How does a small helical protein hold on to a surface made mostly of loops, where greasy side chains lie among arginines and exposed backbone? It has to cover the nonpolar patches while leaving the polar groups a partner or access to water. That is the problem posed by this site on a DUF4326 domain-containing protein from Pseudomonadota.

The target sequence is: MTPQRIVLSRRAGFDLQALSHALNGLPAQSVARPGRWGNPFTIDDVVAELGVDGAKAQAEAVARYSRWVRGELVMERAPPALEEIRAALAGRNLACWCKAGTPCHADTLIALANA

The starting 70-residue minibinder is: EEEERREVLLNIFGLDPETVSPEEFLQVVRENFGQEMAEKIAAAASQFPDEEYLLELIRRFADIFFDGPQ

Here is the predicted structure of the unmutated complex.
């Protein structure tokens, strides 16, 4: 089965693991902040830095995440190592708050974990 | 309301709302979010009576997870 993104919800009755299993038989893992898999590049910071709208800021935050995790952008905080990403996230659907069809660092993690 | 919010959080991390213990909850926090986060919420919750400790752990983490910046 191919790991997919799942959109997290705060609604009563939301059951991430049940939804994930029903989707494709895989377990789910949240990659949302504040967890170790969260994107340190926030939309608000990009808006403040660049003065762009939220959609452009989201895309830029995800692009920065992709460069960071591949070692192409250096921050004080080091990214998770590829081996850590594979060990923890391979074969799991990845959940975050990003709306379906919009850029999300979960796509980067799915690609890296399951390559 | 508050009970439902706790249930959603626990289900996201695969924990059973009926049986989860403080130790089990804190282990999930350590594994997914780090030792410092687990210590922070444990220290804050320890100010409450023992019978409220688990609920306060869950409440504090739910506020961080659901209401934090993305």
């Amino acid at each position: 089965m191919t790991p997919q993104r799942i959109v997290l919800s705060r609604r009563a009755g939301f059951d991430l693991q049940a939804l994930s299993h029903a989707l494709n038989g895989l377990p789910a893992q949240s990659v949302a902040r504040p967890g170790r898999w969260g994107n340190p590049f926030t939309i608000d910071d990009v808006v403040a830095e660049l003065g762009v709208d939220g959609a452009k800021a989201q895309a830029e935050a995800v692009a920065r995440y992709s460069r960071w995790v591949r070692g192409e952008l250096v921050m004080e905080r080091a990214p998770p190592a590829l081996e850590e990403i594979r060990a923890a996230l391979a074969g799991r659907n990845l959940a975050c708050w990003c709306k379906a069809g919009t850029p999300c660092h979960a796509d980067t993690l799915i690609a890296l974990a399951n390559a | 309301e508050e009970e439902e919010r706790r249930e959603v959080l626990l289900n996201i991390f695969g924990l059973d709302p009926e049986t989860v213990s403080p130790e089990e909850f804190l282990q999930v926090v350590r594994e997914n979010f780090g030792q410092e986060m687990a210590e922070k919420i444990a220290a804050a919750a320890s100010q409450f009576p023992d019978e409220e400790y688990l609920l306060e752990l869950i409440r504090r983490f739910a506020d961080i997870f659901f209401d934090g910046p993305q």

All structures and binding effects here come from computation, not measurement.

At the start, the binder's helix 1 lies against target Leu8, Ala12, Phe14 and Leu16. Helix 2 meets the target stretch from Pro34 to Arg36, while helix 4 and the tail reach target Arg10 and Trp97. Every swap is in the binder, and each mutant is built on and compared with the best design so far, called the template.

Benchmarked against the template, the Glu4Asp/Asn32Asp mutant ranks lower for predicted binding. Binder Glu4 originally rests on target Ala12, while Asn32 in helix 2 hydrogen-bonds to target Gln29 and pairs backbones with Arg36. Aspartate at 32 replaces a neutral amide with a charge that cannot donate a hydrogen bond, a possible cause of the loss. The mutant cannot be placed reliably, however, and neither swap is tested alone.

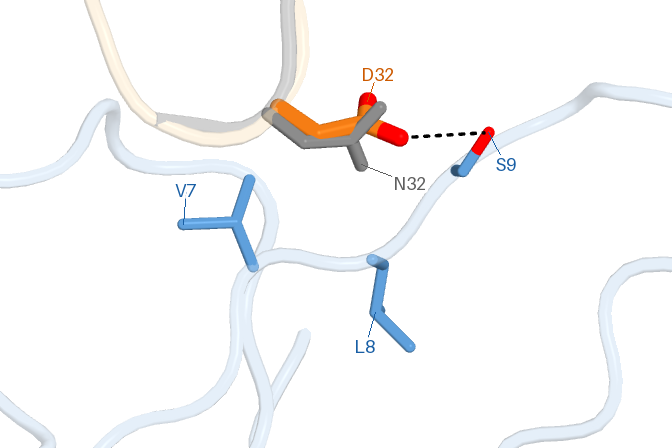
Asn32Asp, with the old binder laid onto the new pose, shows the old side chain in gray, the new in orange, and target Val7, Leu8 and Ser9 in blue. Each close-up shows one of several predicted models, with close polar atoms joined by dashes; the text counts only contacts that most of the models share.

The next change is Asn32Ser/Phe33Tyr, and the modelled hold on the target is looser. In the template, binder Phe33 covers target Pro34 and Gly35. Serine may be too short to reach target Gln29, and tyrosine may bring a hydroxyl where there is little room. With no dependable pose for the mutant, both ideas remain guesses.

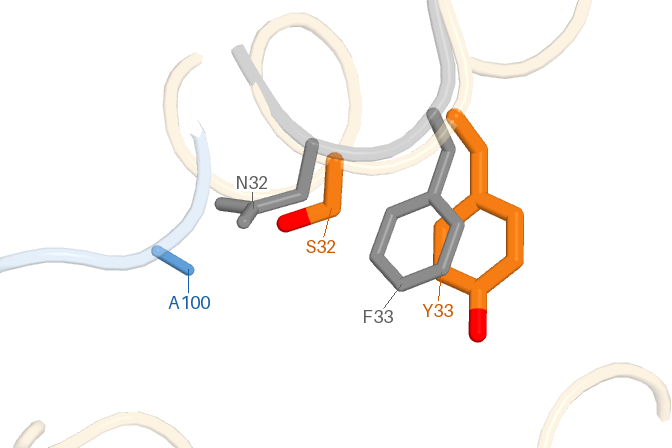
Asn32Ser/Phe33Tyr is shown with target Ala100, the old binder overlaid on the new pose.

The predicted consequence of Ile12Leu is weakened binding. Binder Ile12, in helix 1, nestles among target Leu8, Phe14 and Leu16, and its backbone hydrogen-bonds to Gln17. Leucine has the same size and similar greasiness but branches one carbon farther out. The mutant finds no convincing position, which suggests that this patch selects for shape as well as hydrophobicity.

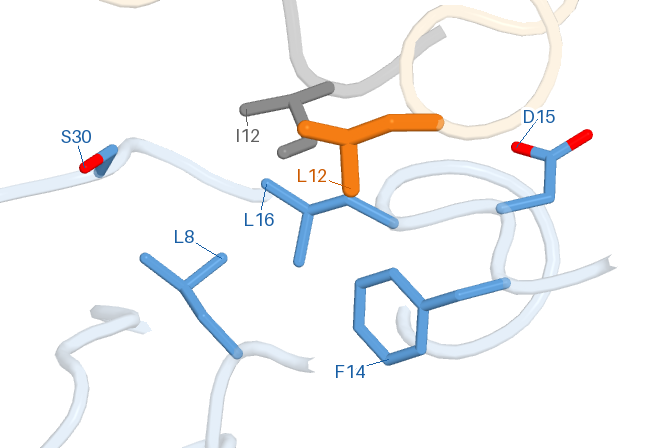
Ile12Leu is shown among target Leu8, Phe14, Asp15, Leu16 and Ser30.

With Gly68Ser in place, the binder is expected to bind better. Glycine in the binder's tail has no steady partner, whereas serine rests against target Arg33. The small side chain adds contact surface and probably restrains a flexible backbone. This mutant becomes the template.

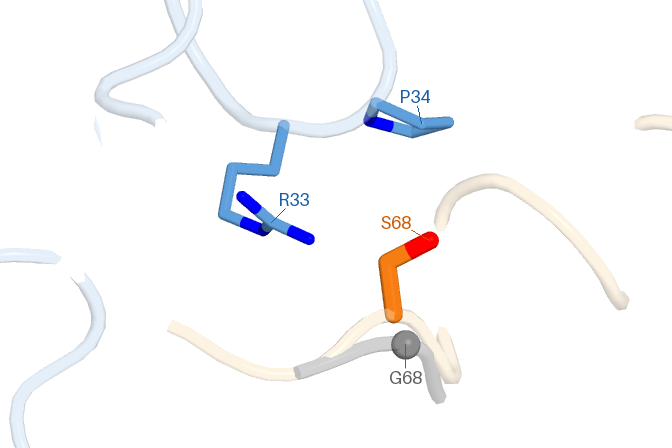
Gly68Ser is shown beside target Arg33 and Pro34.

Here is what Asp16Asn does: it leaves predicted affinity about the same. Neither residue at this binder loop position keeps contact with the target, so its charge appears to matter little. The template retains Asp16.

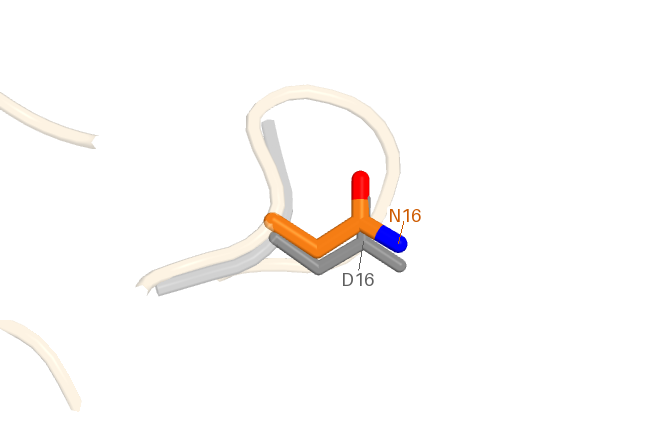
Asp16Asn is shown with no target residue close enough to draw.

Against the template, Val8Ala/Arg30Glu ranks far lower for computed binding. Binder Val8 in helix 1 leans on target Phe14, while Arg30 in helix 2 has no lasting target contact. Alanine offers the aromatic ring less surface, and the charge reversal could disturb the binder's own electrostatics. The mutant's placement is too uncertain to separate these possibilities.

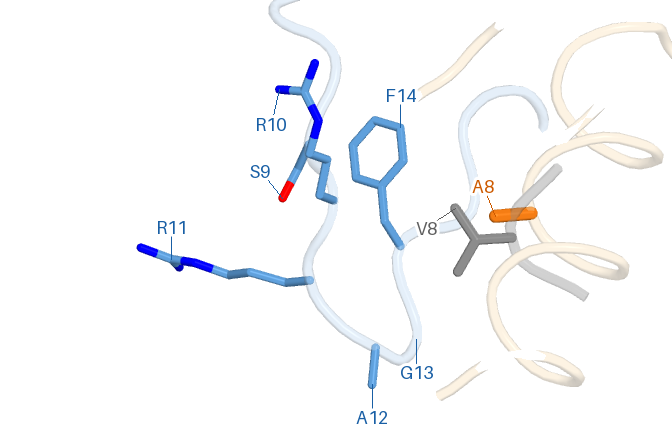
Val8Ala is shown with the target loop from Ser9 to Phe14.

When the change is Leu9Phe/Leu55Ile, the modelled hold is tighter. These positions, in binder helices 1 and 4, make no steady target contact before or after, so contacts do not explain the gain. Altered packing within the binder is one possibility. Both swaps enter the template.

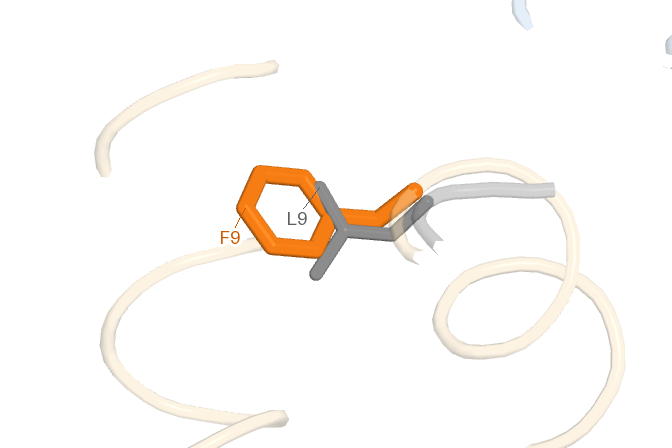
Leu9Phe is shown without target residues, none being near enough.

The computed consequence of Glu4Asp/Asp50Gly is strengthened binding. Binder Asp4 touches target Ala12 just as glutamate does, and loop position 50 stays out of contact, leaving no evident cause at the interface. Both swaps are carried forward. Glu4Asp also appears in the first mutant, so suspicion there shifts toward Asn32Asp, although the backgrounds differ.

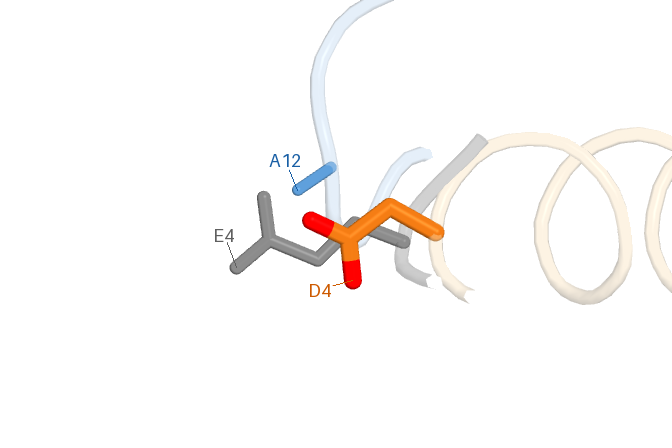
Glu4Asp is shown next to target Ala12.

What Asp4Leu/Phe33Met does is lower predicted affinity sharply. Binder Leu4 only grazes target Ala12, and Met33 keeps target Pro34 but loses Gly35, perhaps because a flexible chain covers that turn less well than a flat ring. Helix 1 also changes partners. Its Asn11 gains hydrogen bonds to target Asp15 and the backbone of Leu16 and Gln17, but binder Val8, Ile12 and Phe13 lose target Ala12, Phe14 and Ser30, respectively. The new hydrogen bonds apparently do not repay the lost packing.

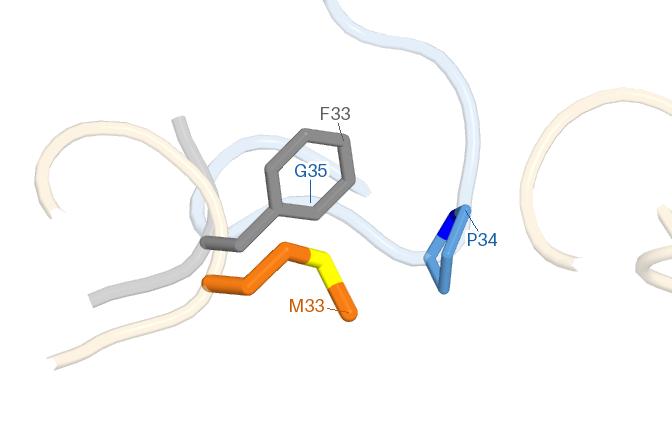
Phe33Met is shown with target Pro34 and Gly35.

With Asp4Pro/Phe66Gln in place, the binder is expected to bind far worse. Binder Phe66 in helix 4 lies against target Arg10 and Trp97, and its backbone hydrogen-bonds to that arginine. Glutamine lacks the aromatic face that suits both neighbours, while proline could distort the start of helix 1. Either might explain why no trustworthy pose emerges.

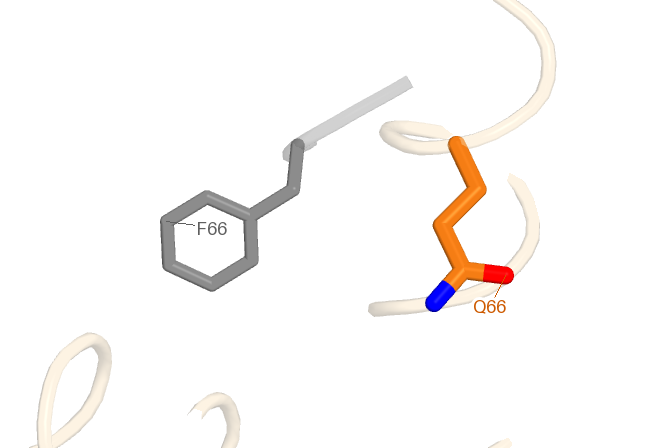
Phe66Gln is shown with the old binder overlaid on the new pose and no target residue within drawing range.

Compared with the template, Gly14Pro ranks far lower for predicted binding. In the binder loop after helix 1, proline turns a glancing touch on target Gln17 into real packing, and binder Ile64 settles against target Pro34. Yet binder Val8 loses target Ala12, and Ile12 loses target Leu8 and Phe14. Glycine allows backbone angles that proline forbids, so the swap probably pulls the helix out of place.

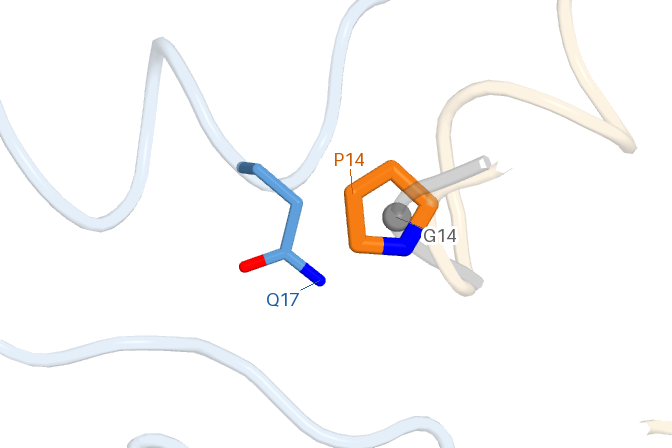
Gly14Pro is shown beside target Gln17.

The change Asn11Met/Phe33Leu makes the modelled hold far looser. Binder Asn11 normally lies against target Asp15, a charged neighbour likely to prefer an amide to methionine. Leucine at 33 stays greasy but gives up the ring that covers target Pro34 and Gly35. The mutant has no reliable docking position, and either swap could be responsible.

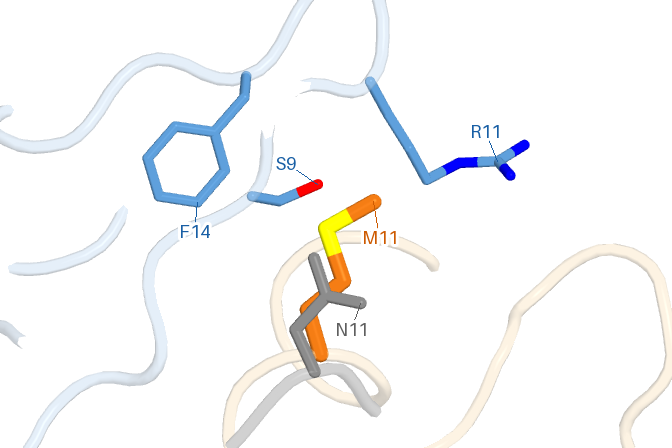
Asn11Met is shown with target Ser9, Arg11 and Phe14, the old binder laid onto the new pose.

The predicted consequence of Phe65Tyr/Phe66Leu is greatly weakened binding. Binder Phe65 sits among target Leu8, Ala32 and Trp97, whereas tyrosine leaves them to hydrogen-bond with target Ser30 and touch Pro34. Binder Leu66 keeps target Trp97 and the backbone bond to Arg10 but no longer packs against the arginine. In the tail, Ser68 loses target Arg33, and Gln70 loses a backbone pairing with target Ile43. Satisfying the new hydroxyl may draw the ring from its nonpolar seat, though the leucine could share the blame.

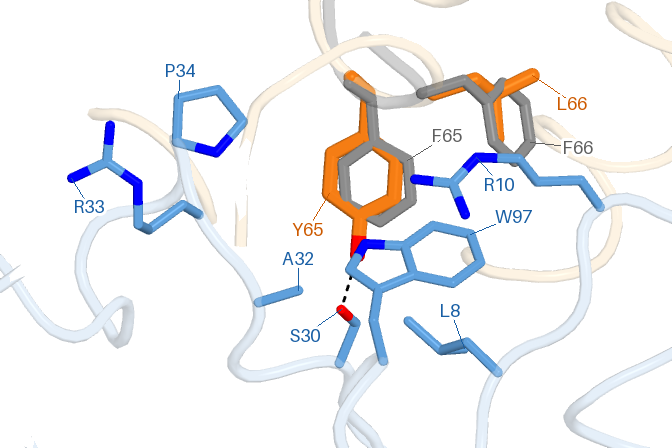
Phe65Tyr/Phe66Leu is shown with target Leu8, Arg10, Ser30, Ala32, Arg33, Pro34 and Trp97.

Carrying Ile12Asn/Ile64Tyr, the binder is expected to bind far worse. Asparagine puts a polar amide where isoleucine meets target Leu8, Phe14 and Leu16, and burying it there would probably be costly. Binder Ile64 only brushes target Pro34, but a bulky tyrosine might crowd its surroundings. The model cannot settle where this mutant sits.

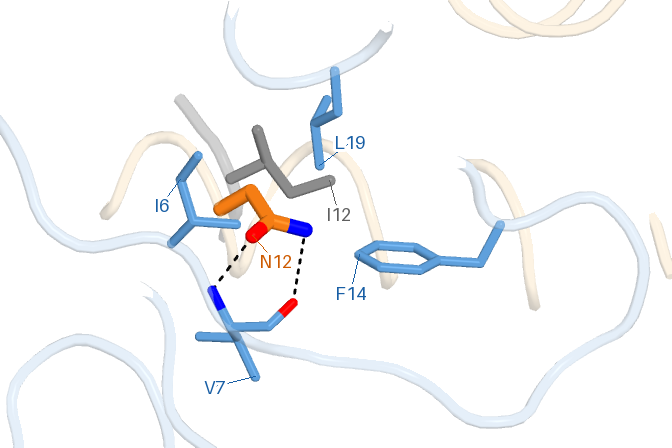
Ile12Asn is shown with target Ile6, Val7, Phe14 and Leu19, the old binder overlaid on the new pose.

Here is what Glu2Asp/Phe61Met does: it raises predicted affinity greatly. Neither position, in binder helices 1 and 4, steadily touches the target before or after, though binder Ser68 gains packing against target Pro34. Methionine might let helix 4 and the tail settle differently, but the contacts hardly explain so large a gain, and neither swap can be credited alone. Both join the template.

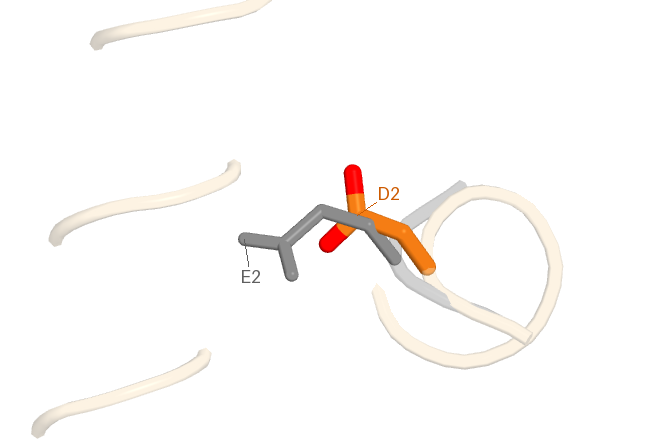
Glu2Asp is shown with no target residue near enough to include.

Benchmarked against the template, Phe13Tyr/Glu31Trp ranks about equally for computed binding. Binder Tyr13 keeps its packing on target Ser30 and adds a hydrogen bond to it, while Trp31 lies against target Arg36, which glutamate only skims. The cost of stripping water from these groups may cancel the benefit, or the swaps may offset each other. Neither is kept.

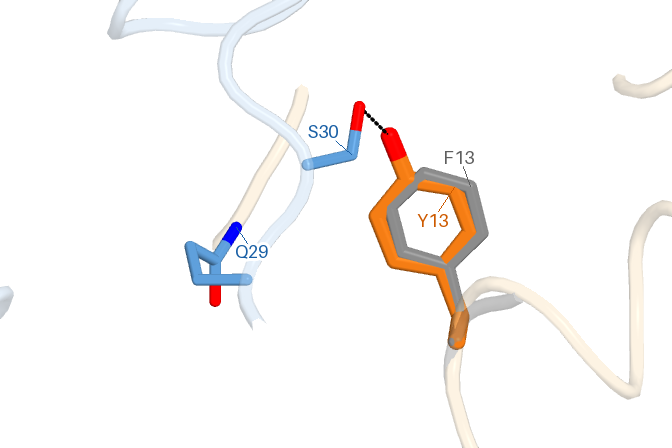
Phe13Tyr is shown with target Gln29 and Ser30.

With the change Asp4Thr/Pro69Ser, the modelled hold is far looser. Binder Thr4 still touches target Ala12, although Val8 no longer does. Binder Ser69 trades proline's backbone hydrogen bond to target Arg33 for a bond to Arg10 and contact with Trp97, while Gln70 loses its hold on target Ile43 and Trp97. Proline's rigidity plausibly keeps the tail aligned, but its effect is not isolated here.

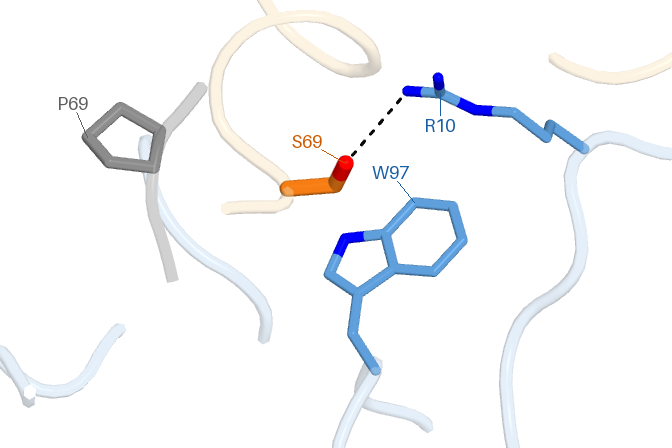
Pro69Ser is shown with target Arg10 and Trp97, the old binder laid onto the new pose.

The best design is therefore Glu2Asp/Glu4Asp/Leu9Phe/Asp50Gly/Leu55Ile/Phe61Met/Gly68Ser. It is predicted to bind far better than the start, with a confidently modelled interface.

Its sequence is: EDEDRREVFLNIFGLDPETVSPEEFLQVVRENFGQEMAEKIAAAASQFPGEEYLIELIRRMADIFFDSPQ

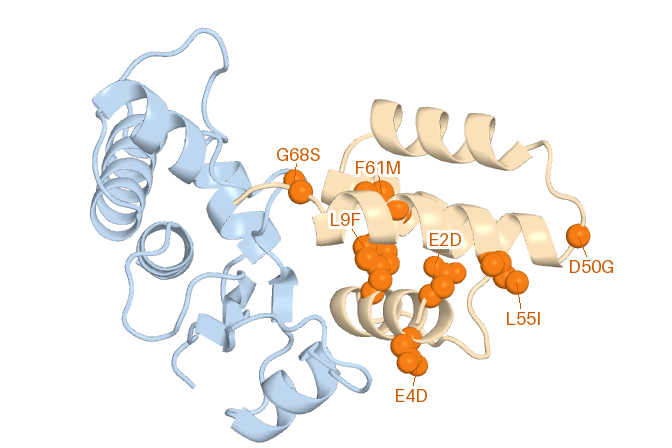
The whole final complex shows the target in pale blue and the binder in pale orange, with side chains that differ from the start as orange spheres.

The predictions favor keeping a closely fitted nonpolar interface. In binder helix 1, that means valine at 8 against target Ala12 and Phe14, and isoleucine at 12 among target Leu8, Phe14 and Leu16. They also favor phenylalanine at 33 over target Pro34 and Gly35, at 65 against target Leu8, Ala32 and Trp97, and at 66 against target Arg10 and Trp97. The evidence for Val8 and these rings comes from paired swaps.

Around these anchors, the favored binder has Asp4 by target Ala12, Asn11 by target Asp15, an aromatic residue at 13 by target Ser30, and Asn32 bonded to target Gln29 and Arg36. Its tail of Ser68, Pro69 and Gln70 adds packing and backbone hydrogen bonds along target Arg33, Pro34 and Ile43. Predicted gains come from a small side chain at 68 and from pairs of swaps largely outside the contact surface. What the predictions discourage is reshaping the anchors or making them polar, putting proline in the binder's turn at 14, and trading established packing for new hydrogen bonds.